Substitutions in a minibinder against N-alpha-acetyltransferase 40

The binder covered a mixed patch on N-alpha-acetyltransferase 40 from Betaproteobacteria. On one side, a helix ended in two arginines and ran into a loop bearing a glycine and a glutamate. On the other lay strands and loops displaying a phenylalanine, two tyrosines, a leucine, several polar side chains and another arginine. The binder, 63 residues long, met this surface with its second and third helices.

Target sequence: MSTDAFTADTEHADTRPQPPAASRNGAFSLHPILVSDPELEYCLQLAHQNMSPYLERRGEQFSDGRWREFAPHSEFYLIVDDLDLTHAHVGFVSVRHDPDCPLALHIGDVQIEATQQNRGAGSTALQSVEHLAQSRGLSELTLNVFRDNPALRLYERFGFQLIDTQFYKYKMRKTL

Starting binder sequence: LKMKLTPRQQKVYERLKEEAKGMSVGEIHRLLNRAFEEYRRESDEDILEIADFFEEIFDVLTS

Folding the sequences together gives this model.
């Protein structure tokens, strides 16, 4: 499996939609955007910034073009700090269908701005996505994470378990 | 390598070390990814132990 933009759904932790879930957690909420919205460029730039070190360590480069090409296969949500009107958003999460796990919602990106990490935004985003999956009748969450990404600890605490690996990257799943 | 190797692992490591001579980091990464998939298909070893072995090879060959 390639580590290019199609597989660049590795998450950075650091931490919603509506509707029917009462999904808001503490200070953060998820706000959907369309892939045609200008905010998609924010998501791309944040993913590029956060994921480039992991790819470059392995002699690869983050491809903006490939990320954009596959973005229409995903749903995007900005993570908003409800208590800080001076900072419009602190990150984003994206989800999509997992073709290998038909009852799963796959988390493509969990990206938090470096200055906003360790404030619970990543945990809140995961909790909101869990509620979204349940509201859709799905029974699993899946994600991929580089073995050297500190976010691995967040996913383990959130109840994700390893189900497959390449030597550099884990596929993880949480049963809901 | 920091881990103890089985005789099979030692043989695979020596082969990969020789094959990797002159390769870039990205070429080594792609070589090891293909070797990992071949190795896991032919082994009933624990998949995490296999992954640890290949990640350590990557670290040694690219350091």
């Amino acid at each position: 499996m390639s580590t290019d933009a199609f597989t660049a759904d590795t998450e950075h932790a650091d931490t919603r939609p509506q509707p029917p879930a009462a999904s808001r957690n503490g200070a953060f909420s998820l706000h959907p955007i369309l892939v045609s919205d200008p905010e998609l460029e924010y998501c791309l730039q944040l993913a590029h910034q956060n994921m480039s070190p992991y790819l470059e360590r392995r002699g690869e480069q983050f491809s903006d073009g490939r990320w954009r090409e596959f973005a229409p296969h995903s749903e995007f949500y900005l993570i908003v700090d409800d208590l800080d009107l001076t900072h419009a958003h602190v990150g984003f999460v994206s989800v999509r269908h997992d073709p290998d796990c038909p009852l799963a919602l796959h988390i493509g990106d969990v990206q938090i701005e470096a200055t906003q990490q360790n404030r619970g935004a990543g945990s809140t985003a995961l909790q909101s996505v869990e509620h979204l999956a349940q509201s859709r009748g799905l029974s699993e969450l899946t994600l991929n994470v580089f073995r050297d990404n500190p976010a691995l600890r967040l996913y383990e605490r959130f109840g994700f378990q390893l189900i497959d690996t390449q030597f550099y990257k884990y596929k993880m799943r949480k049963t809901l | 390598l920091k881990m103890k190797l089985t005789p099979r692992q030692q043989k695979v490591y020596e082969r990969l070390k020789e094959e990797a001579k002159g390769m870039s980091v990205g070429e080594i990464h792609r070589l090891l990814n293909r070797a990992f998939e071949e190795y896991r298909r032919e082994s009933d070893e624990d998949i995490l132990e296999i992954a640890d072995f290949f990640e350590e090879i990557f670290d040694v060959l690219t350091s």

All structures and binding effects described here came from a prediction model, not from laboratory measurement. Each trial made one substitution in the baseline, meaning the best design up to that point, and was compared with it.

Trial 1. With Glu55Gln, predicted affinity for the target improved. Binder Glu55, in helix 3, had formed a salt bridge with target Arg147, and the neutral glutamine still rested against that arginine. Elsewhere, binder Asp59 lost its salt bridge to target Arg57. These contacts did not explain the gain, although shedding a charge from an acidic helix may have helped. Gln55 entered the baseline.

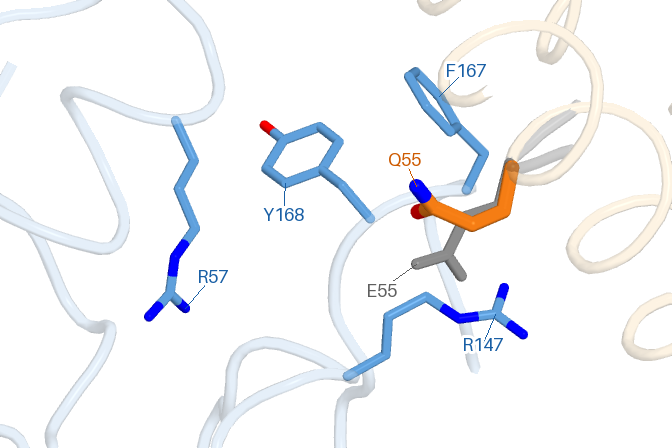
Glu55Gln with target Arg57, Arg147, Phe167 and Tyr168, showing the old side chain in gray, the new one in orange and the target's residues in blue. Dashes in these pictures mark polar contacts in a single prediction; the text goes by what most predictions agree on, which may be fewer bonds.

Trial 2. Predicted affinity after Phe36Leu stood far below that of the baseline. From helix 2, the binder's phenylalanine had lain across target Thr165, Gln166 and Phe167. With leucine, the model could not place the binder reliably, so no new contacts could be read. A broad aromatic face was probably needed to cover this stretch, and Phe36 stayed.

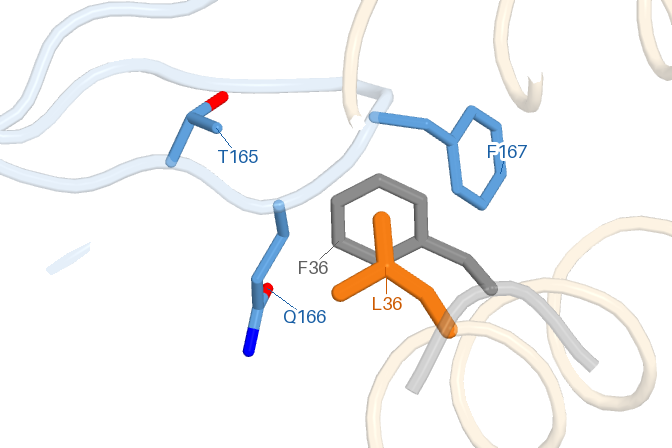
Phe36Leu beside target Thr165, Gln166 and Phe167.

Trial 3. For Asp52Tyr, the prediction was weaker binding. The binder's aspartate, in helix 3, had made a salt bridge with target Arg147, which the tyrosine only grazed. An aromatic ring can stack against an arginine, but this one apparently offered little in exchange for the lost charge pair. Asp52 was kept.

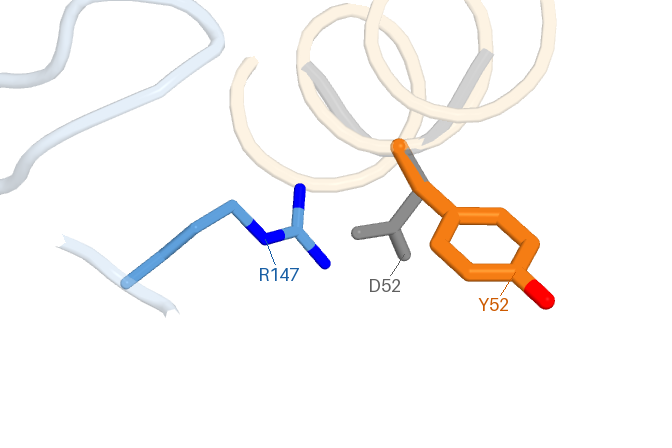
Asp52Tyr beside target Arg147.

Trial 4. With Asp52Glu, computed affinity worsened greatly. Glutamate kept the negative charge, yet found no stable partner on the target, and the binder shifted. Binder Gln55 reached target Phe167, but Leu48 left target Leu162, and the backbone of Ala51 lost its hydrogen bond to target Arg147. Together with the tyrosine result, this suggested that position 52 needed aspartate's short reach as well as its charge. The baseline was unchanged.

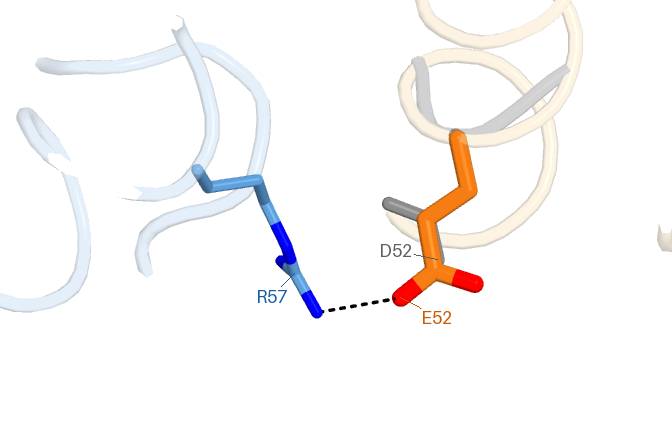
Asp52Glu with target Arg57, the old binder overlaid on the new pose.

Trial 5. Modelled affinity after Ile47Phe stood about level with that of the baseline. The binder's isoleucine, in helix 3, had touched target Thr165, and the phenylalanine spread onto Leu162 and Asp164 as well. Binder Gln55 also met target Phe167. Wider contact brought no clear benefit from this position, so Ile47 remained.

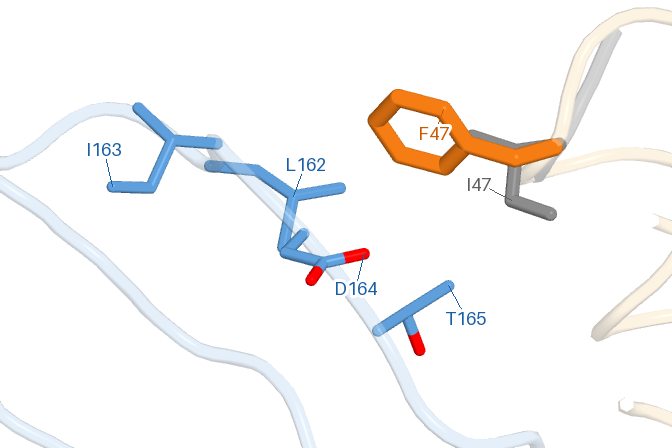
Ile47Phe beside target Leu162, Ile163, Asp164 and Thr165.

Trial 6. For His29Phe, the prediction was stronger binding. The binder's histidine, in helix 2, had sat against target Arg58, Phe167 and Tyr168. Phenylalanine kept those neighbours and added Glu60, while binder Asn33 and Gln55 picked up contacts with target Tyr168 and Phe167, respectively. A larger, less polar ring plausibly suited a site lined by aromatic rings and an arginine. Phe29 was carried forward.

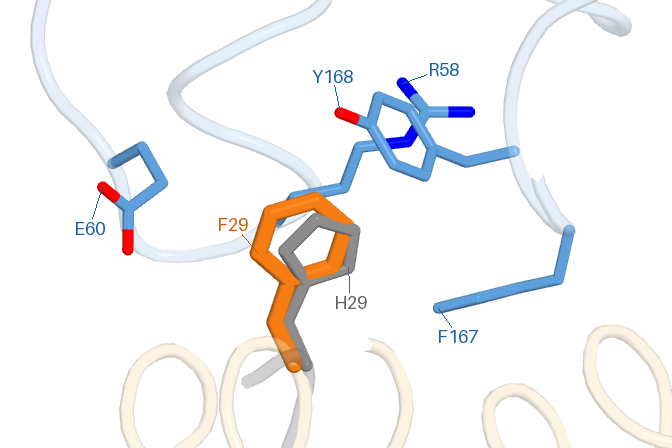
His29Phe among target Arg58, Glu60, Phe167 and Tyr168.

Trial 7. With Phe29Gln, predicted affinity worsened. Glutamine still reached target Arg58, Phe167 and Tyr168 but no longer Glu60, and binder Asn33 drew away from target Tyr168. A flexible, polar amide was probably a poor replacement for a rigid ring among these side chains. The baseline kept Phe29.

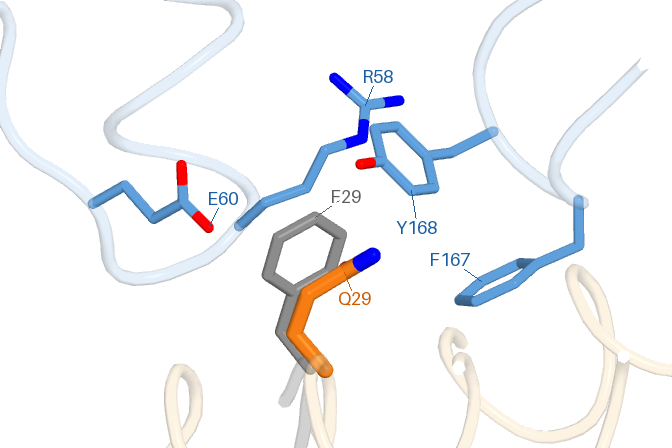
Phe29Gln among target Arg58, Glu60, Phe167 and Tyr168.

Trial 8. Computed affinity after Phe29Leu stood far below that of the baseline. Leucine touched the same target residues as phenylalanine had, namely Arg58, Glu60, Phe167 and Tyr168, so the identity of its partners could not account for the drop. Hydrophobicity alone seemed insufficient, and the ring's flat shape or aromatic character probably mattered. Leucine was rejected.

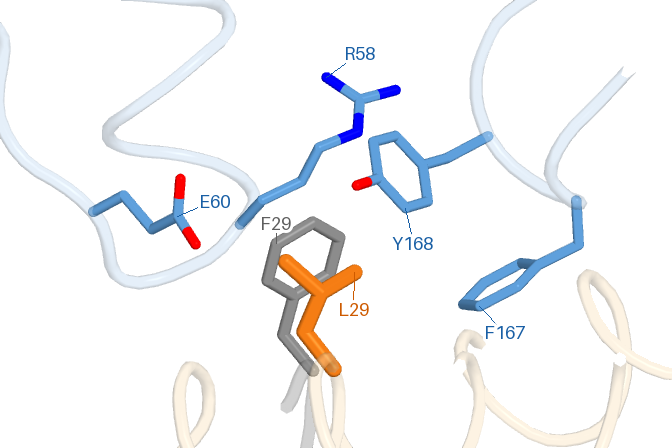
Phe29Leu among target Arg58, Glu60, Phe167 and Tyr168.

Trial 9. For Phe54Leu, the model indicated weaker binding. Both side chains reached from the binder's helix 3 to target Phe167, leaving no missing partner to blame. The smaller leucine may have covered that ring less fully, or given less support to the binder's own core. Phe54 was retained.

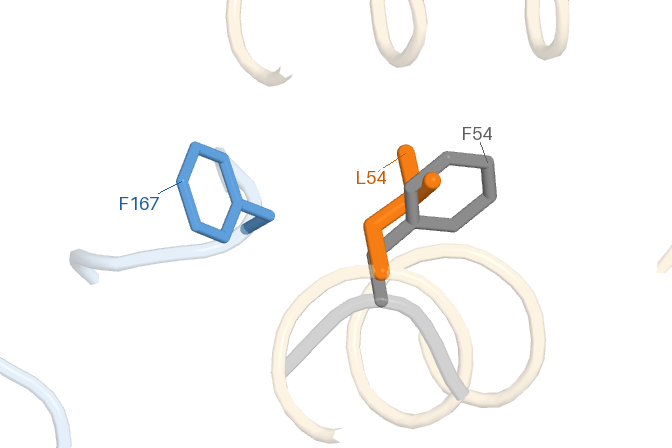
Phe54Leu beside target Phe167.

Trial 10. With Ala51Leu, predicted affinity worsened sharply. The binder's alanine, in helix 3, had nestled against target Phe167. Leucine pressed on Arg147, Phe167 and Tyr170, but the backbone hydrogen bond to Arg147 was absent. Binder Gln55 also parted from target Arg147 and Phe167, and Phe58 from target Arg58. The extra bulk probably wedged the helix away from the surface, and Ala51 stayed.

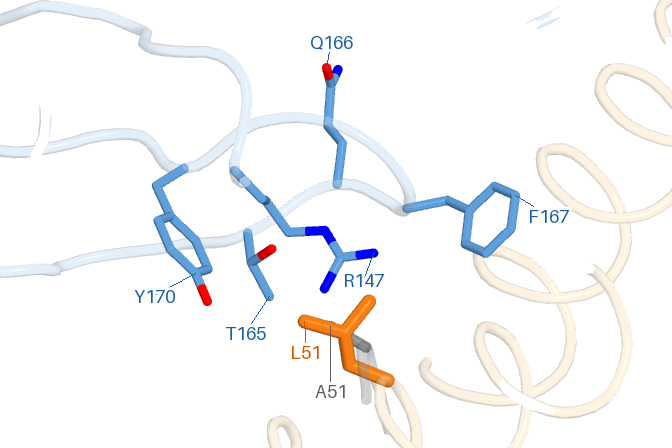
Ala51Leu among target Arg147, Thr165, Gln166, Phe167 and Tyr170.

Trial 11. Expected affinity after Arg30Lys stood roughly level with that of the baseline. The binder's arginine, in helix 2, had formed a salt bridge with target Glu60, and lysine did the same. Either long, positively charged side chain appeared adequate for this loop glutamate. With no clear gain, Arg30 was kept.

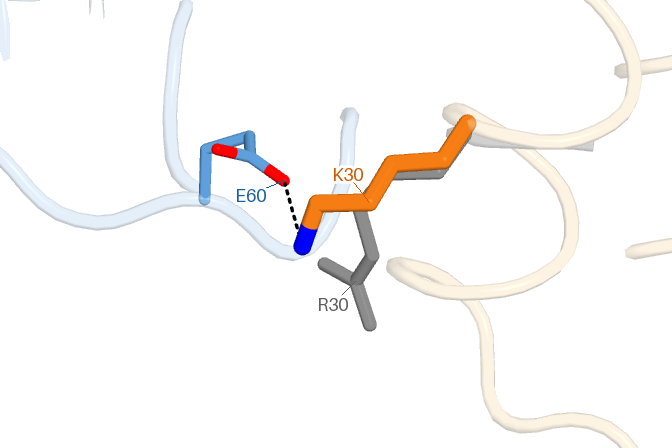
Arg30Lys beside target Glu60.

Trial 12. For Gly26Ile, the prediction was weaker binding. The binder's glycine, in helix 2, had only skimmed target Arg58, Gly59 and Glu60. Isoleucine settled against Gly59 and Glu60, but Glu60 lost both its contact with binder Phe29 and its salt bridge with binder Arg30. The branched, nonpolar side chain seemed to displace the glutamate's partners without compensating for them. It was not adopted.

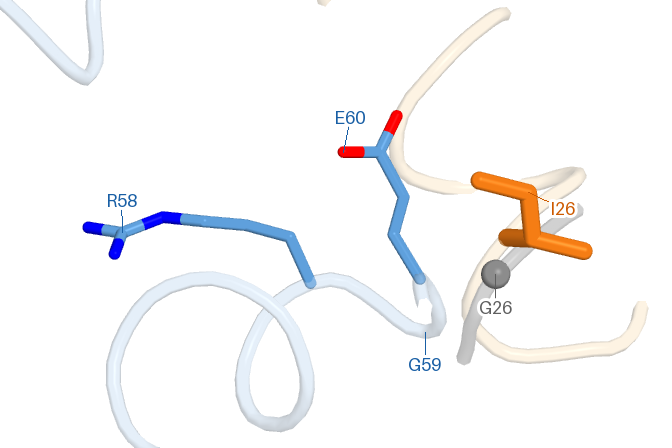
Gly26Ile beside target Arg58, Gly59 and Glu60.

Trial 13. With Leu48Phe, modelled affinity improved. The binder's leucine, in helix 3, had touched the target's strand residues Leu162 and Tyr170. Phenylalanine held both and extended over Asp164 and Thr165. A broad ring likely covered the strand surface more completely, and the contact with Tyr170, which the ring at position 47 had lacked, may have contributed. Phe48 joined the baseline.

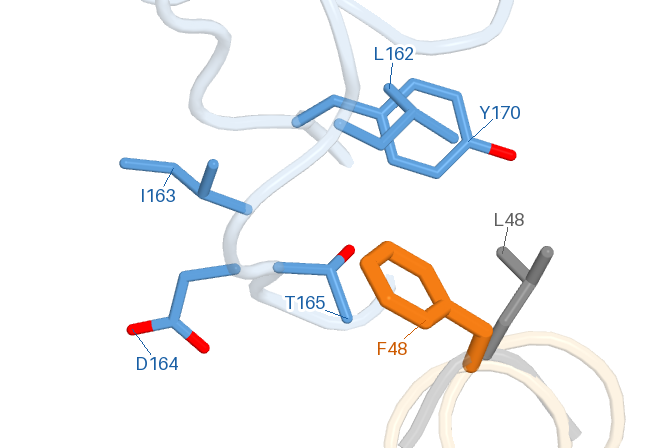
Leu48Phe against target Leu162, Ile163, Asp164, Thr165 and Tyr170.

Trial 14. Predicted affinity after Gly26Arg stood about level with that of the baseline. Where glycine had scarcely met the target's loop, arginine leaned on Gly59 and formed a salt bridge with Glu60, leaving neighbouring contacts intact. Size alone therefore did not seem to have been isoleucine's problem, since a flexible side chain of complementary charge was tolerated. Gly26 nevertheless remained.

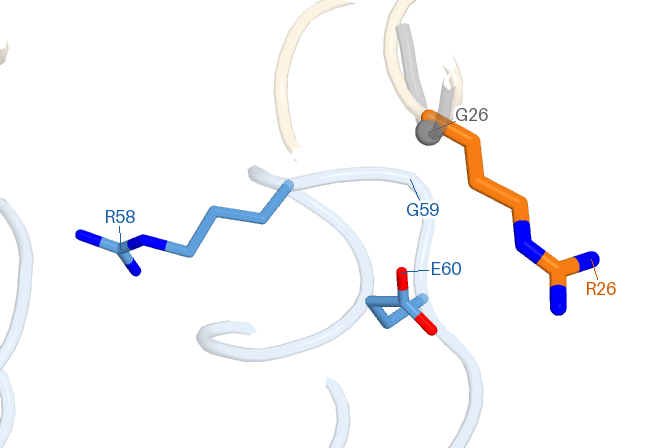
Gly26Arg beside target Arg58, Gly59 and Glu60.

Trial 15. For Phe36Trp, predicted binding was essentially unchanged. Tryptophan covered target Thr165, Gln166 and Phe167, as phenylalanine had, and added a hydrogen bond to Gln166. However, binder Asn33 left target Tyr168, and binder Arg40 lost its links to target Asp164 and Thr165. Gains and losses may have cancelled, and the result fitted a preference for an aromatic ring here. The baseline kept Phe36.

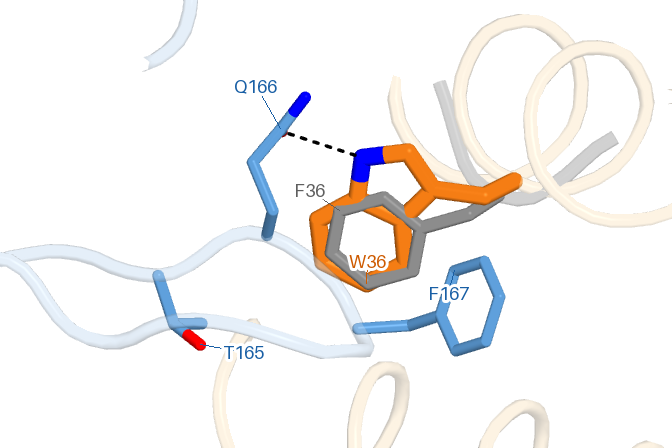
Phe36Trp beside target Thr165, Gln166 and Phe167.

Trial 16. With Leu32Ile, computed affinity was broadly maintained. Both isomers touched target Phe167 from the binder's helix 2, although binder Asn33 again slipped away from target Tyr168. This position seemed to accept a medium-sized hydrophobic side chain with either branching pattern. Leu32 was left in place.

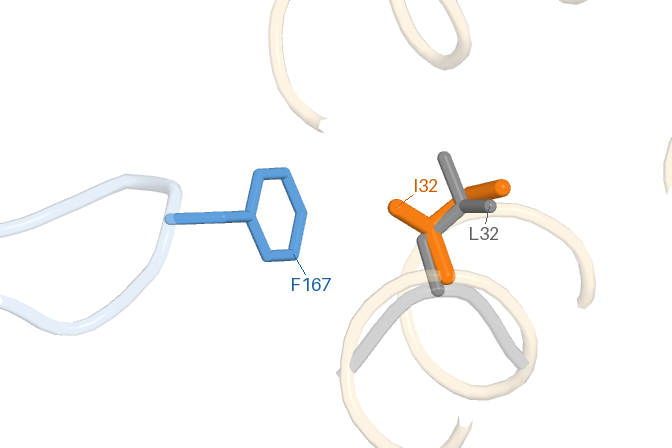
Leu32Ile beside target Phe167.

Trial 17. Modelled affinity after Arg40Gln stood close to that of the baseline. The binder's arginine, in helix 2, had formed a salt bridge with target Asp164 and a hydrogen bond to the backbone of Thr165, whereas glutamine made no lasting contact. Those polar links apparently added little, perhaps because water could satisfy the same groups. Arg40 stayed in the design.

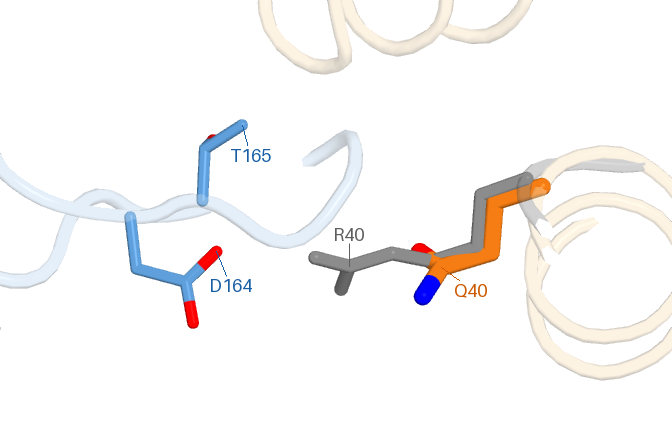
Arg40Gln near target Asp164 and Thr165.

Trial 18. For Phe29Arg, the prediction was much weaker binding. Arginine kept contact with target Arg58, Glu60 and Tyr168, adding a hydrogen bond to the Arg58 backbone and a salt bridge with Glu60. It lost target Phe167, however, and binder Asn33 lost target Tyr168. As with glutamine and leucine, the missing aromatic ring was the likely cost, possibly compounded by a positive charge beside target Arg58. Phe29 was retained.

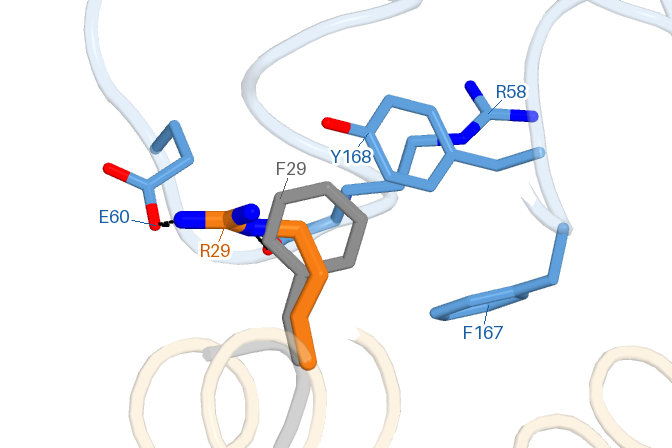
Phe29Arg among target Arg58, Glu60, Phe167 and Tyr168.

Trial 19. With Ala51Ser, predicted affinity was about the same. Alanine had touched target Phe167, whereas serine lay against Thr165 and formed hydrogen bonds with Arg147, Thr165 and the backbone of Gln166. These may only have repaid the cost of taking a hydroxyl out of water. Set beside the leucine result, this suggested that small size mattered more than polarity. Ala51 was kept.

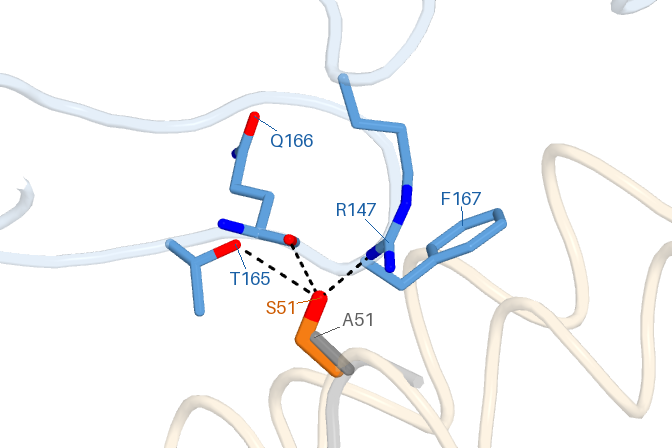
Ala51Ser among target Arg147, Thr165, Gln166 and Phe167.

The best design combined Glu55Gln, His29Phe and Leu48Phe. It was predicted to bind far better than the starting design, and its interface was modelled with confidence.

Final binder sequence: LKMKLTPRQQKVYERLKEEAKGMSVGEIFRLLNRAFEEYRRESDEDIFEIADFFQEIFDVLTS

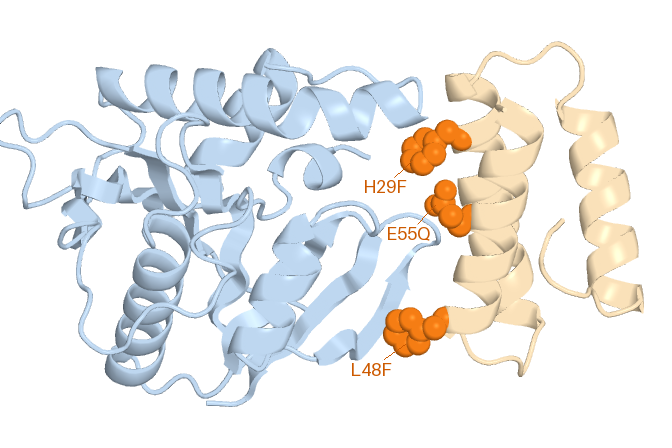
The final complex, with the target in pale blue, the binder in pale orange and the side chains that differed from the start as orange spheres.

Overall, the predictions favored a binder that surrounded target Phe167 with aromatic and other hydrophobic side chains. Binder positions 29, 36 and 54 each preferred phenylalanine to leucine, and tryptophan also served at 36. Position 32 accepted leucine or isoleucine. Binder Phe58, which touched target Arg58 and Phe167, and Val25, which touched Arg58 and Gly59, were never varied. Over the target's strands, phenylalanine helped at position 48, where it reached both Leu162 and Tyr170, but made no clear difference at 47.

Near target Arg147, the predictions favored a small residue at binder position 51, aspartate at 52 and glutamine over glutamate at 55. Other charged positions were more forgiving: lysine could replace arginine at 30, and the salt bridge from 40 appeared dispensable. The changes to avoid were loss of the ring at 29, 36 or 54, a bulky leucine at 51, a longer side chain at 52 even with the same charge, and a branched hydrophobic residue at 26 beside target Glu60.